A nanobody against the strand edge of a putative restriction endonuclease domain

This site posed a mixed chemical problem. A stretch of β-strand offered backbone groups for hydrogen bonding along with aromatic and aliphatic side chains, while acidic and basic residues lay close by on the strands and a neighbouring helix. A binder had to cover the greasy parts without leaving polar groups short of partners. The target was a putative restriction endonuclease domain-containing protein from Verrucomicrobiales, possibly one domain of the full protein.

Target sequence: MGIPKAICQHSIEKYYDLEEQAVSKSEFADDEIRSMAGASPDHCLITANLIGELGIRLKGKTCTPYDGNLRIKIPATGLVTYPDASVFCKKLEFDPKDKRQQTAINPTIVFEVLSKSTESYDRGKKAENYRQLESLKAYVLVSQTSPHIEIYERHGDGFWFLTEAKGLDQELPIKSLGLKLPLAEVYDRMKFGKQK

Starting nanobody: QVQLVESGGGLVQAGGSLRLSCAASGSTLSTYAAGWYRQAPGKERELVAAILSSGKTWYADSVKGRFTISRDNAKNTVYLQMNSLKPEDTAVYYCNFDPDGVVPTPVSDYDYWGKGTPVTVSS

Backbone model:
């Protein structure tokens, strides 16, 4: 007998009910509930800096940043997850299967602060899922181990272009927001051993 | 690990044509996007053309109408037909294959690149 289906298979409605009661975050993928890794202090510091810098640069504009507690669903693949930060340039739209209206489906940009345990997934399958999200203009990967940020930006006709910024003296252009994100500010108070 | 071999470069007079080939080995890349890049001396590497697994194409403004990218998935090979060549097209040309839908710009890392194929266009 193979792996019991009851361990791995849930409806999305059941996931939402369980997630409401949970003390920690889980993703929903392929009808399975999967625990998400906890955040280190460095992860939290980078995320706080990032959201602060987005807040400053987006003040008075139509786009709004959100923290890592806003759940996102990708309708085309069924993935439900919590990016470390997200930006919405339109009114929030919610998954109709989430009766609590806490799962947004239309982010303009998502940000992931990479950890050792999640980097392969964030660069691989998770990125593939994000590229299926019709509203999404960019997916940003923020390293914890060096001052390095990568951005994948949508460029029409199914193309996504990858650019990057390396070094504290650099800025990351985010064309879909018309702003630049200084790495020195995102990494404020971070300490790196050797720069790579 | 994928091995990339670019070929078809050479010396050509302005207005001439060349056809570059990029053969990949080590895995089947039919579901990957492919791109041609070039790097002139003292310049950063730039994306010249890209093609998705669906056959959709993209071209840099500097080569639109003159260059055509194509692929032969049975041979794991991508081609760049370069017509109406200009001296400013002089560069070493590289190819790469990326997850479908994603093409790096700019690129400076040689960990996954071939040696390239040099193209010199004389006036």

All structures were predicted and all effects on binding were judged from those predictions, with nothing measured. Residues are numbered sequentially along each chain, without an antibody numbering scheme.

In the starting complex, the nanobody's CDR2 residues A50, L52 and W58 gathered around target F159, with L52 also reaching G158 and W58 reaching F161. In CDR3, V102 lay against target R131, Y152 and W160. V103 touched both phenylalanines and made backbone hydrogen bonds with W160 and L162, P104 rested on L162, and T105 added a backbone bond to it.

The first mutant, D111→A in CDR3, was about as likely to bind as the starting design, by the model. Neither side chain kept a steady contact with the target. Binder T105 picked up target T163 and binder D109 formed a hydrogen bond with E164 involving backbone, but these brought no net benefit, and the mutation was not kept.

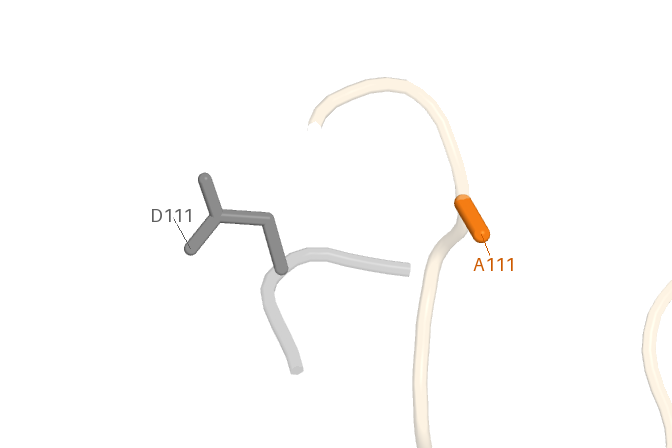
D111→A with the old binder laid onto the new pose, the old side chain gray and the new one orange; target residues, blue in close-ups, are too distant to be drawn here. Dashes in these pictures mark polar contacts in a single prediction; the text counts only contacts that most of the models share.

G101→F, also in CDR3, made binding less likely in the model. The glycine had only grazed target W160, and with phenylalanine the nanobody could not be placed reliably. The loop may have lacked room for a ring, or needed a backbone shape that glycine adopts more easily.

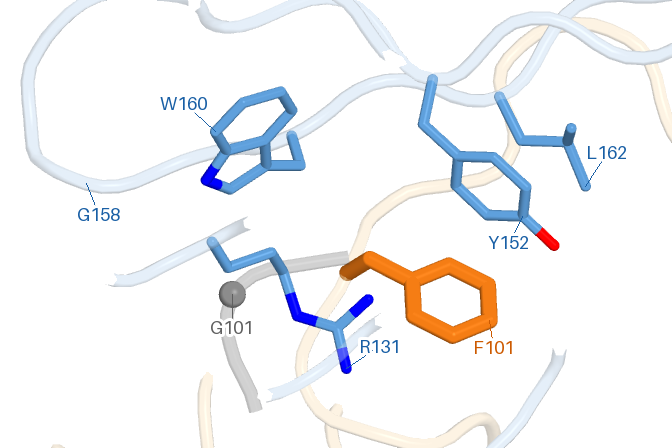
G101→F with target R131, Y152, G158, W160 and L162.

With A50→I in CDR2, the predicted chance of binding fell. Alanine's methyl had sat against target F159, whereas the isoleucine mutant had no dependable binding geometry. A branched side chain was probably too bulky there, however well its chemistry suited an aromatic ring.

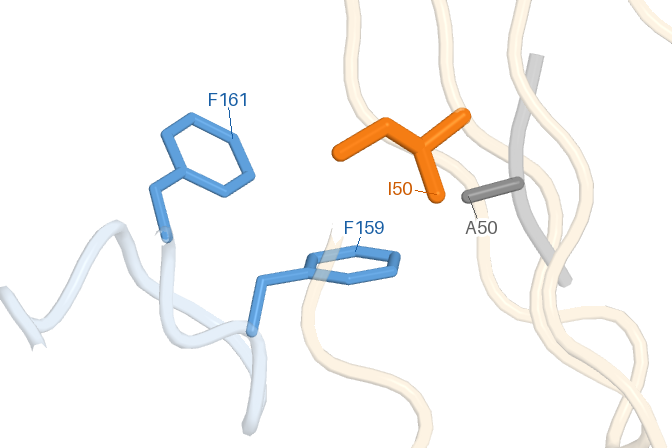
A50→I with target F159 and F161.

P104→G gave a mutant that the model rated more likely to bind. Proline had rested on target L162; glycine hardly reached it, and binder V107 now lay against that leucine. Removing the ring may have let CDR3 settle more comfortably along the strand. This became the best design so far.

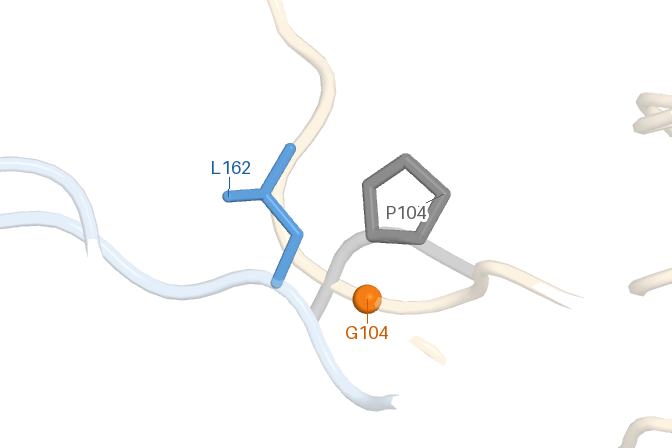
P104→G with target L162.

The pair L52→V/Y110→W left the modelled likelihood of binding essentially unchanged. In CDR2, the shorter valine kept target F159 but lost G158. In CDR3, tyrosine had lain against target R123, while tryptophan only brushed L162. Both changes were tolerated together, and neither was carried forward.

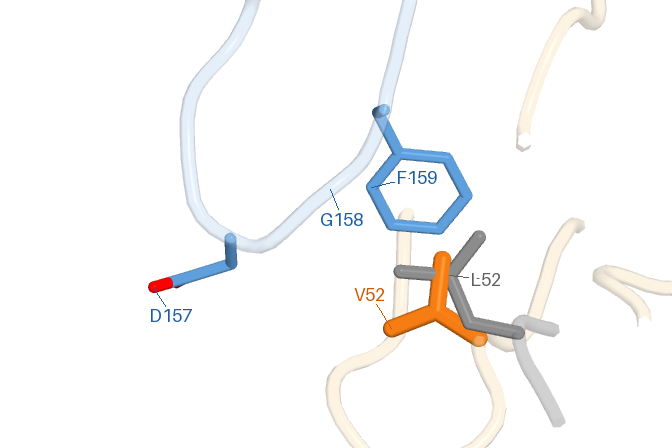
L52→V with target D157, G158 and F159.

L52→V/G104→A was far less likely to bind, by the model. The complex became too uncertain to say what remained of the contacts with target G158, F159 and L162. Since V52 had been tolerated in the previous pair, suspicion fell on A104, though it was never tried alone. Size would be a poor explanation, because the larger proline had allowed a complex to form.

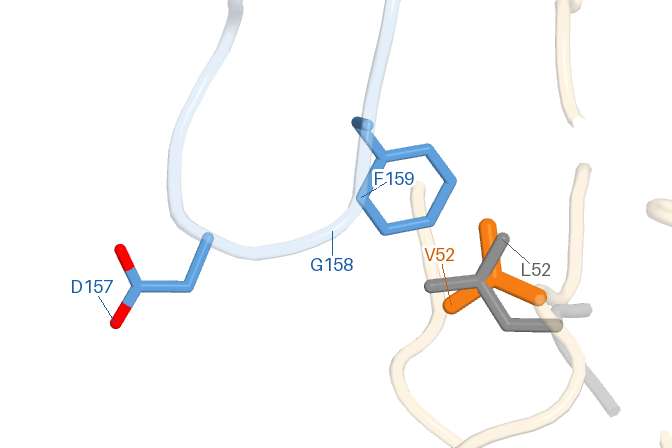
L52→V, from the L52→V/G104→A mutant, with target D157, G158 and F159.

T105→L made no appreciable difference to predicted binding. Leucine preserved the backbone hydrogen bond with target L162, as one would expect of a main-chain interaction, but lost threonine's contact with E164. Binder V107 also came away from L162. The best design so far kept its threonine.

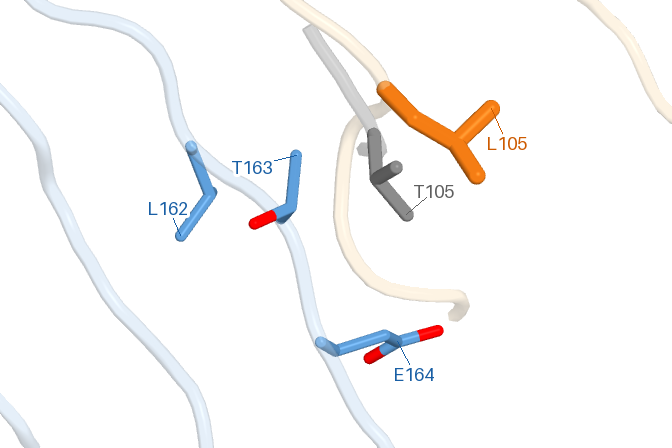
T105→L with target L162, T163 and E164.

V107→R in CDR3 raised the likelihood of binding in the model. Arginine lay against target L162 as valine had, and binder T105 gained another hydrogen bond to that residue's backbone. Arginine can cover a leucine with its aliphatic stem while keeping a charged tip near acidic residues such as target E164, although no salt bridge appeared. The mutation joined G104 in the best design so far.

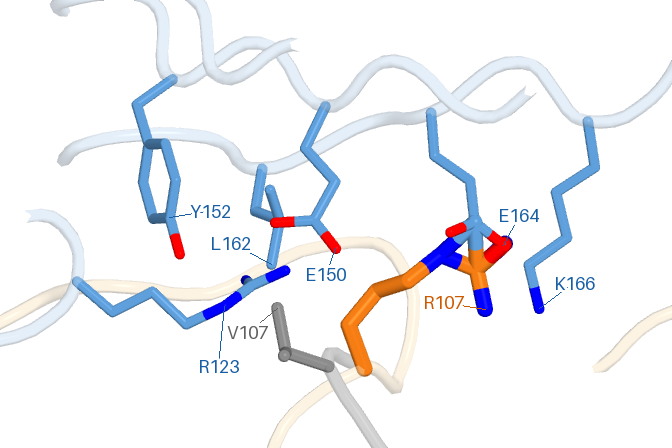
V107→R with target R123, E150, Y152, L162, E164 and K166.

After A50→G, the model found binding much less likely. The methyl that had met target F159 was gone, and no reliable complex emerged. Taken with the isoleucine result, this suggested a close fit around alanine, though glycine might also have loosened the nanobody's own backbone.

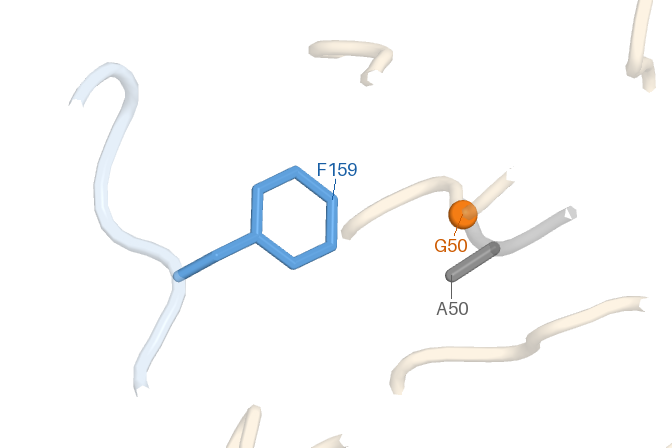
A50→G with target F159.

The CDR3 mutant D100→N was neither more nor less likely to bind in the model. Aspartate had formed a salt bridge with target R131, and the neutral amide stayed in contact without it. The charge pair therefore seemed to contribute little overall, as is common where water competes for both partners. Aspartate was retained.

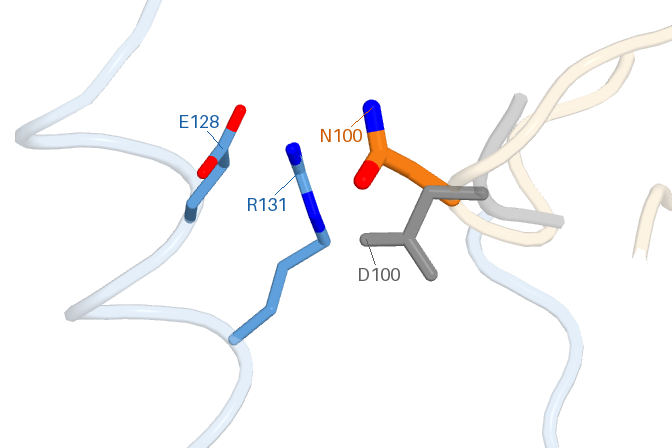
D100→N with target E128 and R131.

R107→F sharply lowered the predicted chance of binding. The ring kept target L162 and added E150 and Y152, but the extra hydrogen bond from binder T105 to the L162 backbone disappeared. Wider contact did not help, perhaps because a rigid nonpolar ring was a poor neighbour for a carboxylate and shifted the loop.

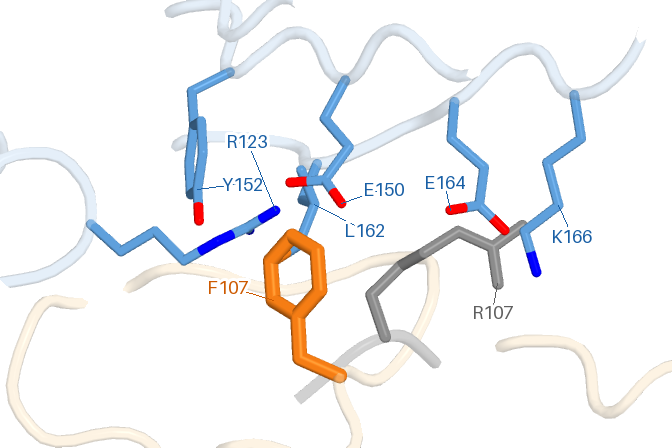
R107→F with target R123, E150, Y152, L162, E164 and K166.

R107→M was also less likely to bind, by the model, though the drop was smaller. Methionine touched target E150 as well as L162, and the same T105 hydrogen bond was lost. Valine, phenylalanine and methionine had now all reached L162 and all fared worse than arginine, suggesting that its polar, charged end mattered.

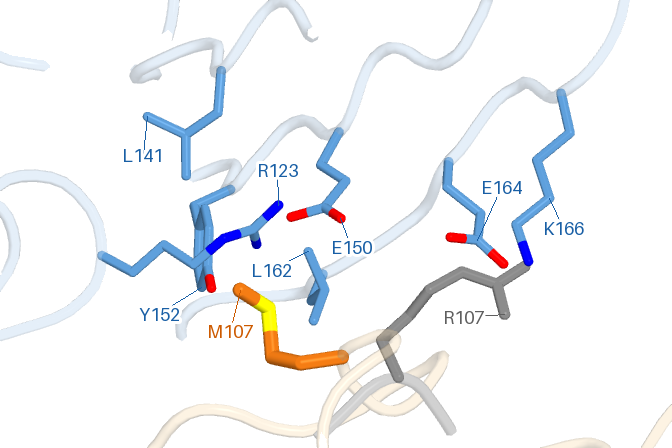
R107→M with target R123, L141, E150, Y152, L162, E164 and K166.

With D100→E, the model's outlook for binding stayed about level. Glutamate preserved the salt bridge with target R131, but its extra length brought it against the like-charged E128. Neither lengthening nor neutralising this side chain had mattered much, and D100 stayed.

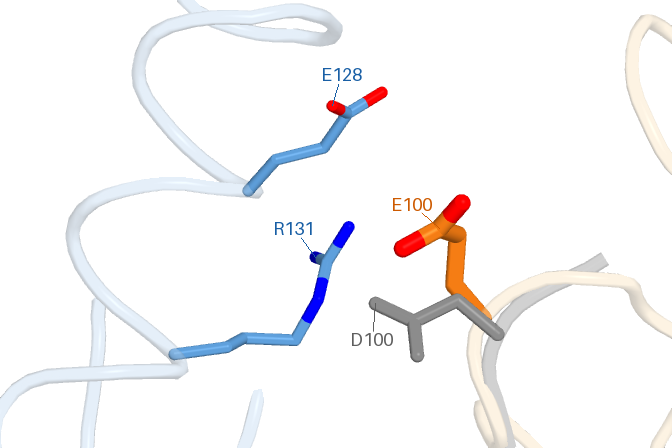
D100→E with target E128 and R131.

I51→R in CDR2 left the nanobody about as likely to bind as before, by the model. Both residues made only glancing contact with target F159. Elsewhere, binder Y110 lay against R123 and hydrogen-bonded to the backbone of G124, without an overall gain. The mutation was set aside.

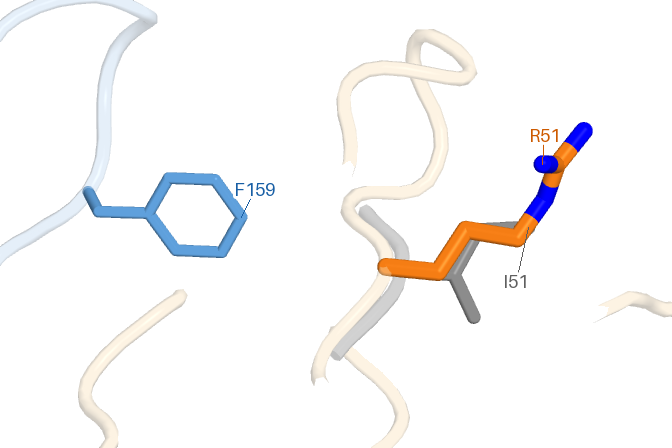
I51→R with target F159.

For W58→L/R107→K, binding became far less likely in the model. Tryptophan had covered target F159 and F161 and arginine had covered L162, but the double mutant found no trustworthy placement. Keeping a hydrophobe at one position and a positive charge at the other was not enough, and the loss could not be assigned to either mutation.

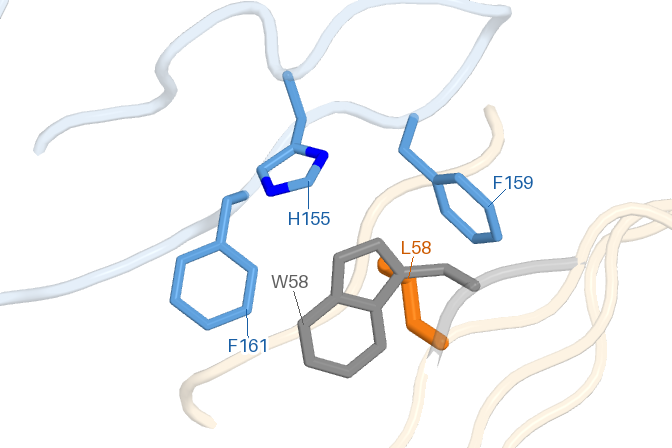
W58→L, from the W58→L/R107→K mutant, with target H155, F159 and F161.

A50→R cut the modelled likelihood of binding steeply. A long, charged side chain replaced the methyl against target F159, and the model again could not settle on a complex. Every substitution here, smaller or larger, had done worse, consistent with a tight space suited to alanine.

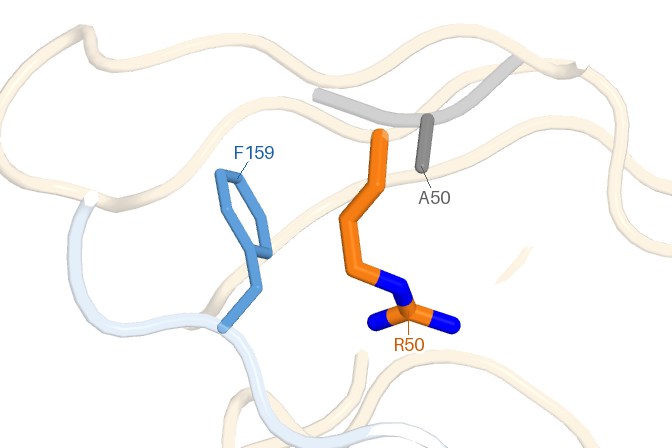
A50→R with target F159.

W58→N/T105→L was more likely to bind than the best design so far, by the model. Asparagine, though much smaller than tryptophan, still met target F159 and F161. L105 gave up threonine's extra hydrogen bond but retained the backbone pairing with L162 and the contacts with L162 and E164, while binder Y110 came against G124. T105→L had been neutral alone, but before R107 was present, so neither mutation could take sole credit, and the contacts did not clearly explain the gain. Both were kept.

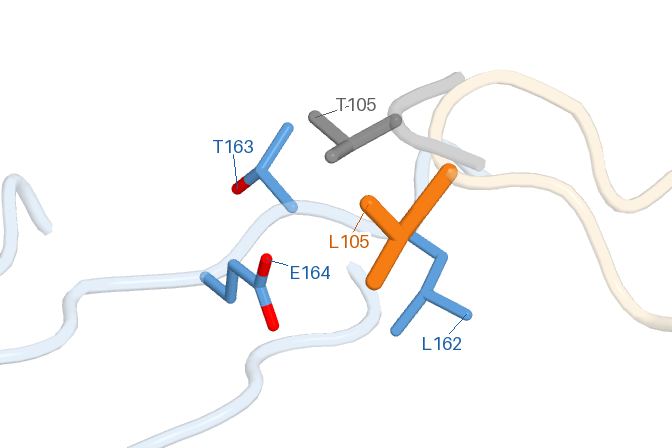
T105→L, from the W58→N/T105→L mutant, with target L162, T163 and E164.

That mutant was the best overall, carrying W58→N/P104→G/T105→L/V107→R. The model rated it far more likely to bind than the starting nanobody, although the predicted interface was only moderately confident.

Final nanobody: QVQLVESGGGLVQAGGSLRLSCAASGSTLSTYAAGWYRQAPGKERELVAAILSSGKTNYADSVKGRFTISRDNAKNTVYLQMNSLKPEDTAVYYCNFDPDGVVGLPRSDYDYWGKGTPVTVSS

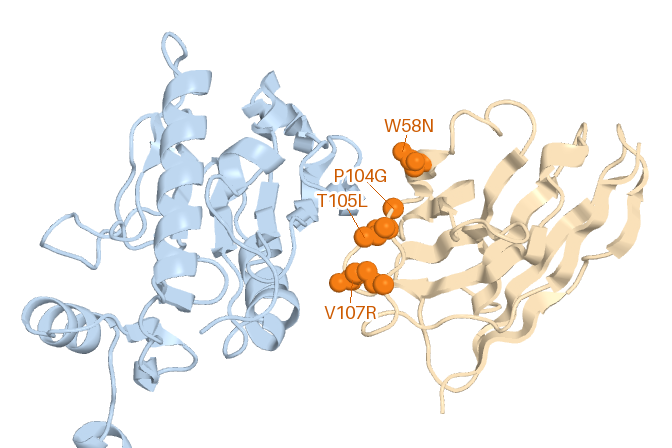
The whole final complex, with the target pale blue, the binder pale orange and the side chains that differ from the start as orange spheres.

The predictions favored a binder that paired its CDR3 backbone with the target strand, G101 and V103 bonding to W160, and V103 and L105 to L162. Around that pairing, binder A50, L52, N58 and V103 enclosed target F159, framework L47 joined N58 and V103 on F161, and V102 lay against R131 and Y152. The preferred side chains were alanine at 50, glycine at 101 and 104, and arginine at 107 over L162, despite its closeness to the like-charged R131. Asparagine at 58 and leucine at 105 were favored as a pair, while positions 51, 100 and 111 tolerated the changes tried. The predictions argued against resizing residue 50, putting a bulky ring at 101, making 107 purely hydrophobic, and the combinations L52→V/G104→A and W58→L/R107→K.